Interviewer: What surface does the binder cover?

Designer: A largely hydrophobic patch on a group-specific protein from Bacilli, formed by a helix rich in aromatic residues, a shorter helix and a long loop. Two binder helices lie across it. The structures and effects we discuss are all computed, not measured.

Interviewer: The target sequence is: MCFSSEEHKHNFQRLLDARGINKIGQSPDYETVLYITAYPEIYKCFDWNIFETEYSPLSALIYHEDKKQGVNPAALTGSTLPIVKAGQSLFNGYKVDLSELPLYNEELFEVFFQACKLRWKKNL

The starting binder is: QLDLAELLRRIMEQLVRYLRRQIERGGDPAKVAATFRSRIEKFDSFIREIRRAEGRERDRERRRRRRRRRH

Folding the sequences together gives this model.
């Protein structure tokens, strides 16, 4: 399984543990959004001492009227916001403008491609 | 309902549009294509894998229906 950094991997494990996910493939839709949320530039949008959700954390970044405490969407960039939206699309089919995806950025491409593999339920 | 193969196909279309735009801006077609070849190949390979798996599931479902109807 591919990670952008050791920090990305550490964040992912923390998010999985918090959800009681012990094995990859157990909850592909949630694993996918947690993998994207774990990306350090997205992970830093949350104060994990305050923020709580039983749903996709990415939805809290998208819907400012549904904003929960401990969420700071202002830390998102022109590159990470489209990844957040596409991650929500992988979760539940949320409509997203794919023309904005930063697929020319190799690191973000690899993160997003790995997220697609998680959603498919393959151990790759 | 998520259709992953269709989502990936649409994303690949966006990548192709981006490459076309780089060429229109004066980029060398061979260099532009080479920069993104690996990514295009990854999408294409994954889409084929998904569609093959979907085909196998349709074949299994047809066989299950035939067995049930033989009674």
């Amino acid at each position: 399984m591919c990670f952008s950094s050791e920090e990305h991997k550490h964040n992912f494990q923390r998010l999985l543990d918090a959800r009681g996910i012990n094995k990859i493939g157990q909850s592909p839709d949630y694993e996918t959004v947690l993998y994207i949320t774990a990306y350090p530039e997205i992970y830093k949008c949350f104060d994990w001492n305050i923020f709580e959700t039983e749903y996709s954390p990415l939805s809290a970044l998208i819907y400012h009227e549904d904003k929960k405490q401990g969420v700071n969407p202002a830390a998102l960039t022109g590159s990470t916001l489209p990844i957040v939206k596409a991650g929500q699309s992988l979760f539940n089919g949320y409509k997203v403008d794919l023309s904005e995806l930063p697929l020319y950025n190799e690191e973000l491409f690899e993160v997003f491609f790995q997220a697609c593999k998680l959603r498919w339920k393959k151990n790759l | 309902q998520l259709d992953l193969a269709e989502l990936l196909r649409r994303i690949m279309e966006q990548l192709v549009r981006y490459l076309r735009r780089q060429i229109e801006r004066g980029g060398d077609p061979a260099k532009v294509a080479a920069t993104f070849r690996s990514r295009i190949e990854k999408f294409d390979s994954f889409i084929r894998e998904i569609r093959r798996a979907e085909g196998r599931e349709r074949d299994r479902e047809r066989r299950r229906r035939r067995r049930r109807r033989r009674h």

Designer: The binder has 71 residues, so any higher number belongs to the target. Each round is compared with the reference, the best design so far, and only improvements carry forward.

Interviewer: Round one changes Arg10 to Glu and Arg39 to His. Arg10, in the first helix, touches Leu98. Arg39, in the second, hydrogen-bonds to the backbone of Leu103 and Tyr104 and contacts Glu106 and Phe109. Would this variant be predicted to bind less well?

Designer: Yes, less well. Glu10 only grazes Leu98, while His39 keeps just the Leu103 bond and the Phe109 contact. Arginine's reach may matter at either position.

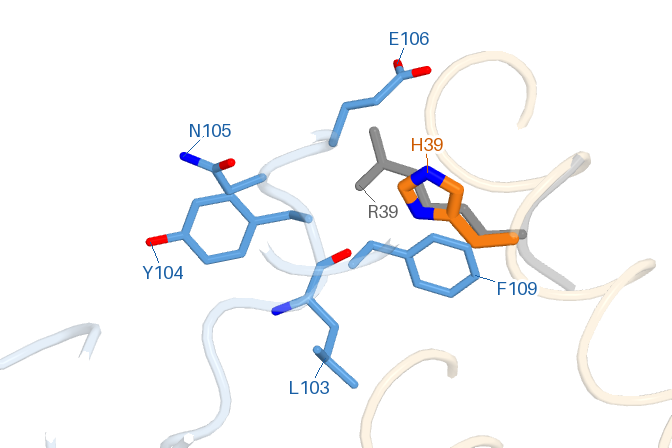
Arg39 to His beside target Leu103, Tyr104 and Phe109, with the old side chain gray, the new one orange and the target blue. The close-ups each come from a single predicted structure, whose polar contacts are dashed; the text follows the consensus of the predictions, so the two can differ.

Interviewer: Phe36, in the second helix, rests against Tyr104. With Phe36 to Leu, would you expect a stronger or weaker binder?

Designer: Stronger, and it becomes the reference. Leu36 has no lasting target contact, so the contacts don't explain the gain.

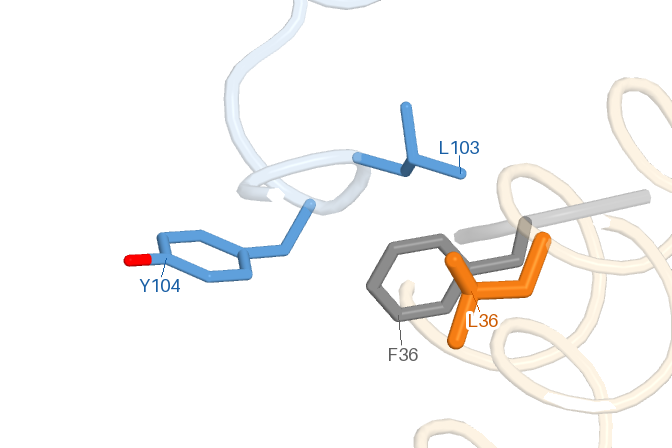
Phe36 to Leu near target Leu103 and Tyr104.

Interviewer: Arg10 now also hydrogen-bonds to the Val96 backbone, and Ile50, in the second helix, meets Trp120. What is the predicted impact of Arg10 to Leu with Ile50 to Phe?

Designer: Binding strength falls sharply, and no reliable pose emerges. Leucine's side chain cannot make that bond, and phenylalanine might crowd Trp120, but either could be responsible.

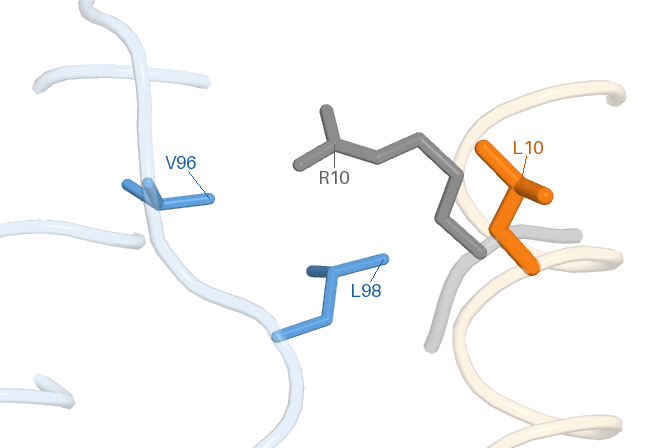
Arg10 to Leu near target Val96 and Leu98.

Interviewer: Gln1, at the binder's tip, brushes Asn92, and Ala53, in the second helix, touches Trp120. With Gln1 to His and Ala53 to Leu, would predicted binding get stronger?

Designer: No, it would weaken greatly. His1 finds no steady partner. Leu53 adds Leu124, but Arg10 loses its backbone bond, perhaps because the extra bulk nudges the binder.

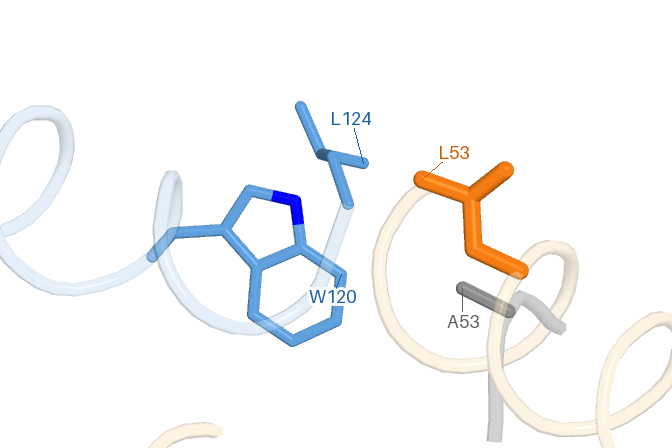
Ala53 to Leu beside target Trp120 and Leu124.

Interviewer: Leu7, in the first helix, sits against Ser89, Leu90 and Leu98. Predict the consequence of Leu7 to Phe for target engagement.

Designer: Probably no change, so the reference stays. The ring keeps those partners and adds Phe112, suggesting room for an aromatic side chain.

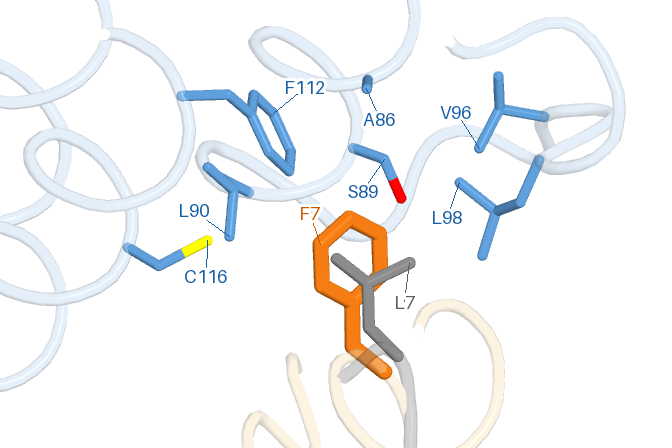
Leu7 to Phe among target Ser89, Leu90, Leu98 and Phe112.

Interviewer: Leu15, in the first helix, touches Leu103, and Ile50 touches Trp120. Is a variant with Leu15 to Phe and Ile50 to Phe predicted to bind less or more avidly?

Designer: Far less avidly, with no dependable pose. Both rounds containing Phe50 end this way, which makes it suspect, though it never appears alone.

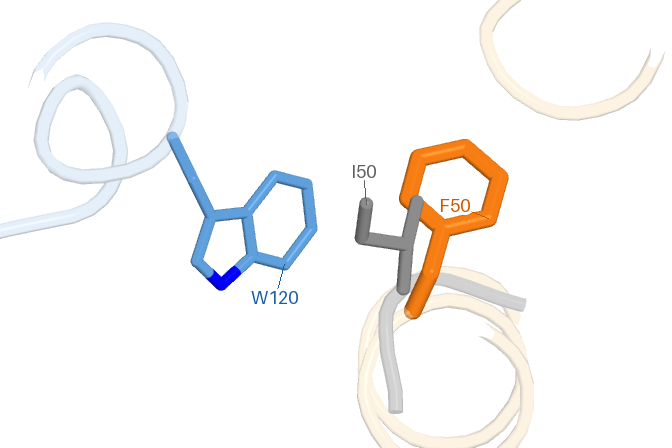
Ile50 to Phe near target Trp120, with the variant laid onto the earlier design's pose.

Interviewer: Lys42, in the second helix, forms a salt bridge with Glu110 and lies against Phe109 and Phe113. Would Lys42 to Ala be expected to bind less well?

Designer: Yes, much less well. Alanine keeps only Phe113, and Arg10's backbone bond goes too. Lysine probably serves twice here: its charge pairs with the glutamate while its hydrocarbon stem covers aromatic surface.

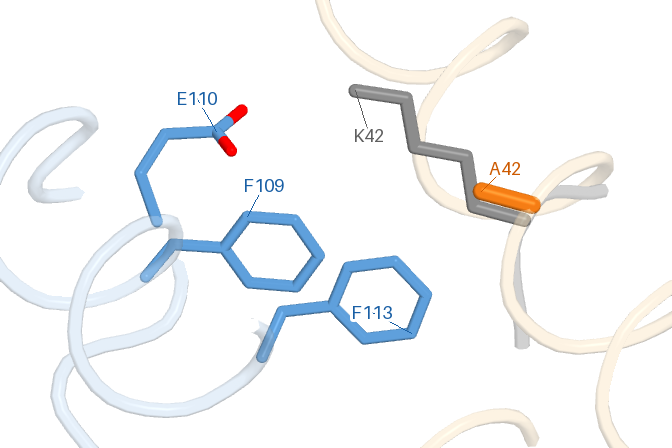
Lys42 to Ala beside target Phe109, Glu110 and Phe113.

Interviewer: Take Arg10 to Ser alone, replacing the residue that holds the Val96 backbone and touches Leu98. Stronger or weaker in the prediction?

Designer: Weaker. Serine seems too short to reach either partner. Gln14 gains a bond to the Ser99 backbone, but Leu2 and Ile11 each lose hydrophobic contact.

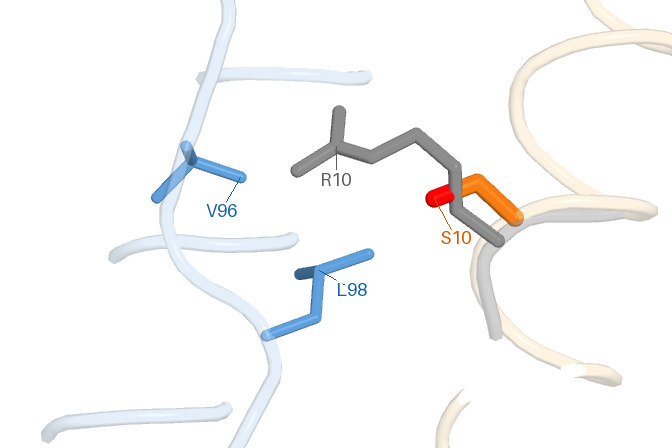
Arg10 to Ser near target Val96 and Leu98.

Interviewer: Ile11, in the first helix, contacts Leu98, Leu101, Leu103 and Phe112. Phe43, in the second, contacts Phe109 and Phi113's aromatic ring. How do Ile11 to Leu and Phe43 to Leu affect predicted binding?

Designer: It increases, and both join the reference. Leu11 gives up Leu101, while Leu43 keeps Phe109 and Phe113. Nearby, Leu2 gains Gly93, Leu4 gains Cys116, and Leu7 trades Leu98 for Phe112. The pair may let the helices settle better, though neither earns the credit alone.

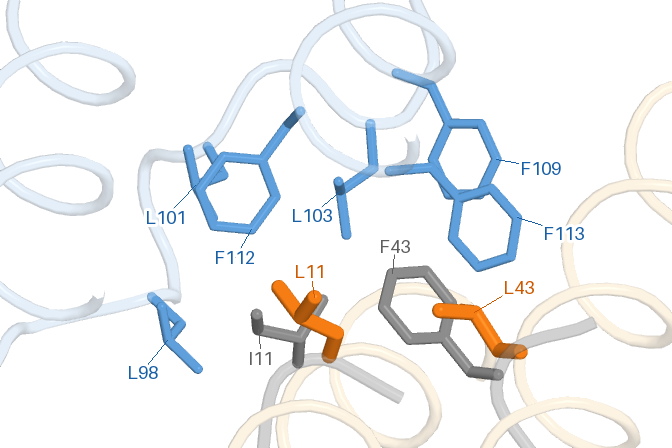
Ile11 to Leu and Phe43 to Leu against target Leu98, Leu103, Phe109, Phe112 and Phe113.

Interviewer: In the first helix, Leu8 touches Cys116 and Leu15 touches Leu103. If the binder carried Leu8 to Phe and Leu15 to Ile, would modelled binding strengthen?

Designer: No, it would drop steeply. Phe8 adds Phe113 and Ile15 keeps Leu103, but Leu7 loses Phe112 and Phe46 loses Cys116. The ring may disturb its neighbours' packing, or isoleucine's branching may suit the helix less.

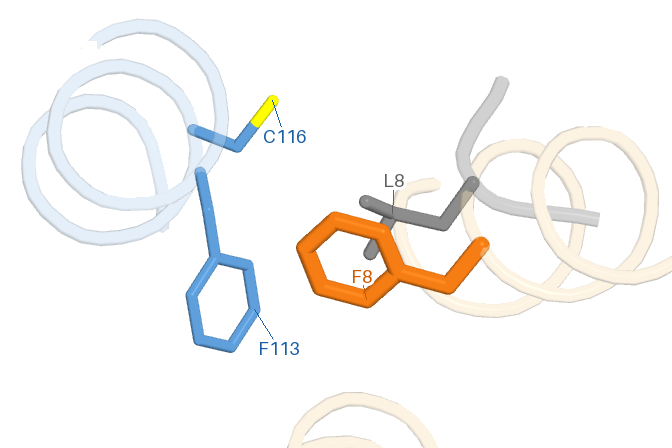
Leu8 to Phe beside target Phe113 and Cys116.

Interviewer: Leu4, early in the first helix, lies on Cys116 and Trp120. What do you predict for engagement with Leu4 to His?

Designer: Probably far weaker engagement. His4 hydrogen-bonds to Arg119 instead, the binder shifts, and Leu2 loses its contacts. A polar group seems a poor substitute on this greasy spot.

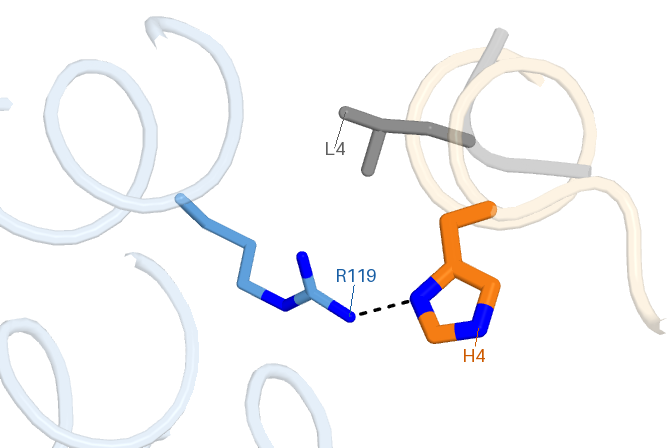
Leu4 to His near target Arg119, with the old binder laid onto the new pose.

Interviewer: Now Leu4 to Ser, at that same spot, with Lys42 to Arg, where lysine meets Glu110 and Phe113. Less or more avid in the prediction?

Designer: Much less avid. Arg42 keeps both partners, but Ser4 only skims Arg119 and Lys122. The binder shifts and Leu2 lets go, as with histidine, so position 4 is the likelier cause.

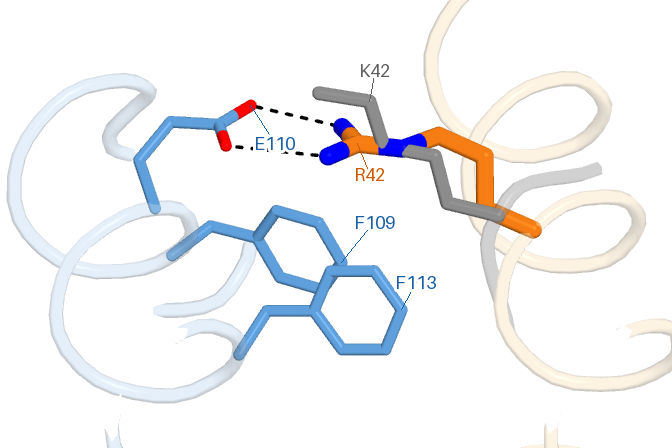
Lys42 to Arg beside target Phe109, Glu110 and Phe113.

Interviewer: Leu2, in the opening loop, touches Leu90, Gly93 and Arg119, while the binder's Asp28 has no steady partner. Would Leu2 to Ile with Asp28 to Ser be predicted to bind less well?

Designer: Yes. Ile2 misses Gly93, Leu11 loses Leu98, and Ser28 stays off the target. Leucine's shape may fit better, though an indirect effect of Ser28 is possible.

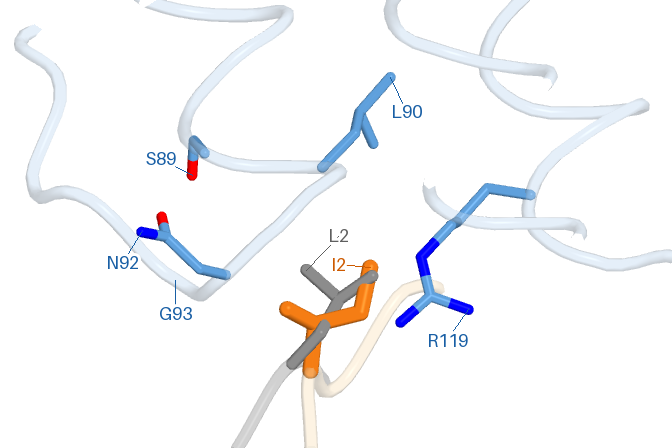
Leu2 to Ile near target Leu90, Gly93 and Arg119.

Interviewer: Leu4 rests on Cys116 and Trp120, and Leu7 now touches Phe112. Would you expect Leu4 to Pro with Leu7 to Phe to make a stronger or weaker binder?

Designer: Stronger, and both enter the reference. Pro4 keeps Trp120, and Phe7 spans Leu90, Leu98, Phe112 and Trp120. Leu2 and Leu8 also gain Trp120, while Ile50 leaves it. Proline is nonpolar and often comfortable at a helix's start, so it may help the ring fit. Phe7 alone made little difference earlier, but in a different background.

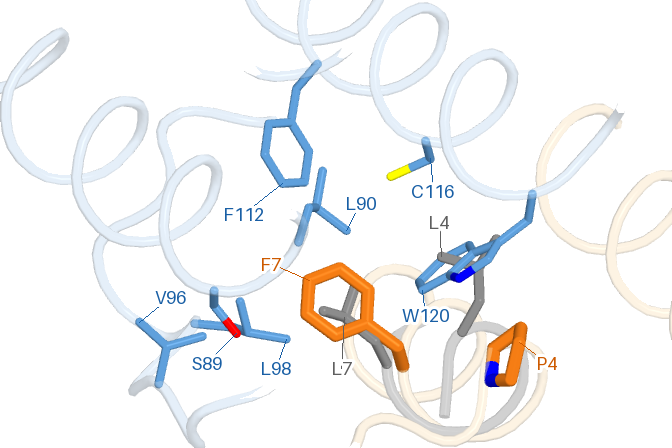
Leu4 to Pro and Leu7 to Phe among target Leu90, Leu98, Phe112 and Trp120.

Interviewer: Gln14, in the first helix, contacts Leu98 and Ser99. What is the computed impact of Gln14 to Ile?

Designer: Binding is about unaffected, so glutamine stays. Ile14 adds Leu101 and Leu103, but Arg10 loses its backbone bond and Leu11 loses Leu98. The gains and losses may cancel.

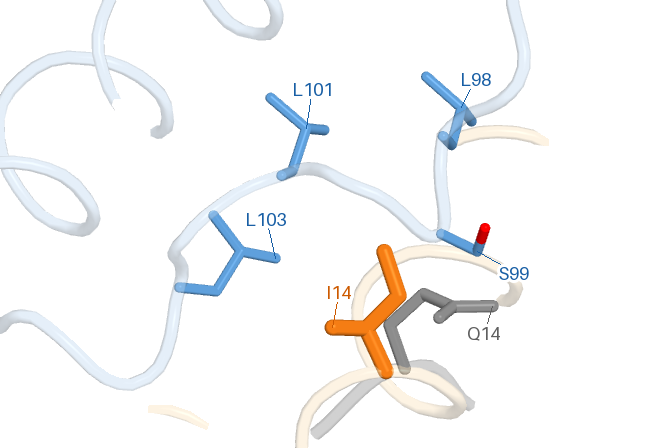
Gln14 to Ile beside target Leu98, Ser99, Leu101 and Leu103.

Interviewer: Leu2 now touches Leu90, Gly93 and Trp120. Arg39 bonds to the backbone of Leu103 and Tyr104 and contacts Glu106 and Phe109. With Leu2 to Asn and Arg39 to Tyr, would predicted binding get stronger?

Designer: No, it would weaken. Asn2 swaps its packing for hydrogen bonds to Ser89. Tyr39 keeps Glu106 and Phe109 but loses the backbone bonds. Either loss could account for it.

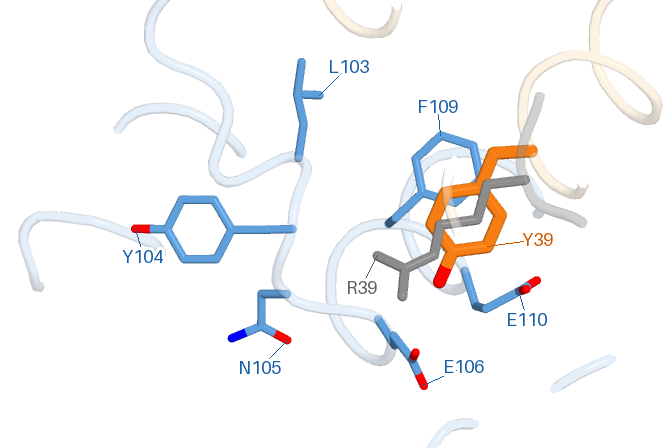
Arg39 to Tyr near target Leu103, Tyr104, Glu106 and Phe109.

Interviewer: Which design comes out best overall?

Designer: The one with Pro4, Phe7, Leu11, Leu36 and Leu43. It has a confidently modelled interface and is predicted to bind far better than the start.

Its sequence is: QLDPAEFLRRLMEQLVRYLRRQIERGGDPAKVAATLRSRIEKLDSFIREIRRAEGRERDRERRRRRRRRRH

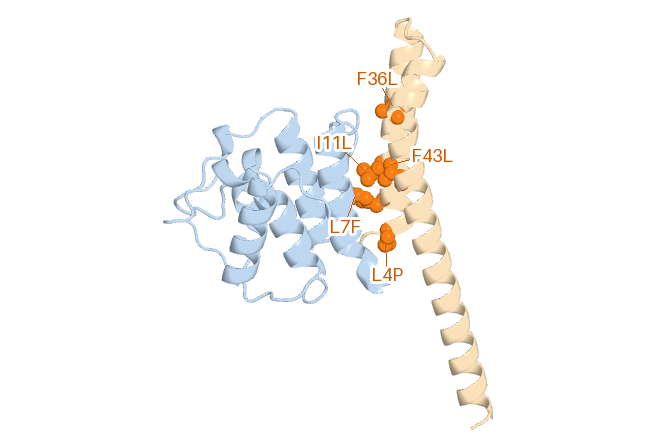
The final complex, with the target pale blue, the binder pale orange and the side chains that differ from the start as orange spheres.

Interviewer: What does this target want from a binder?

Designer: The predictions favor well-fitted nonpolar side chains in the core. Leu2, Pro4, Phe7 and Leu8 gather around the target's Trp120, Leu11 and Leu15 cover Leu103, and Leu43 and Phe46 cover Phe113. Leucine is preferred to phenylalanine at 36, while 14 accepts glutamine or isoleucine.

At the edges they favor long, positively charged side chains: Arg10 and Arg39 for the loop's backbone, and Lys42 for Glu110. Avoid shortening those or putting a polar residue at 4. Be wary of extra bulk at 8, 15, 50 and 53, though that evidence comes only from paired mutations.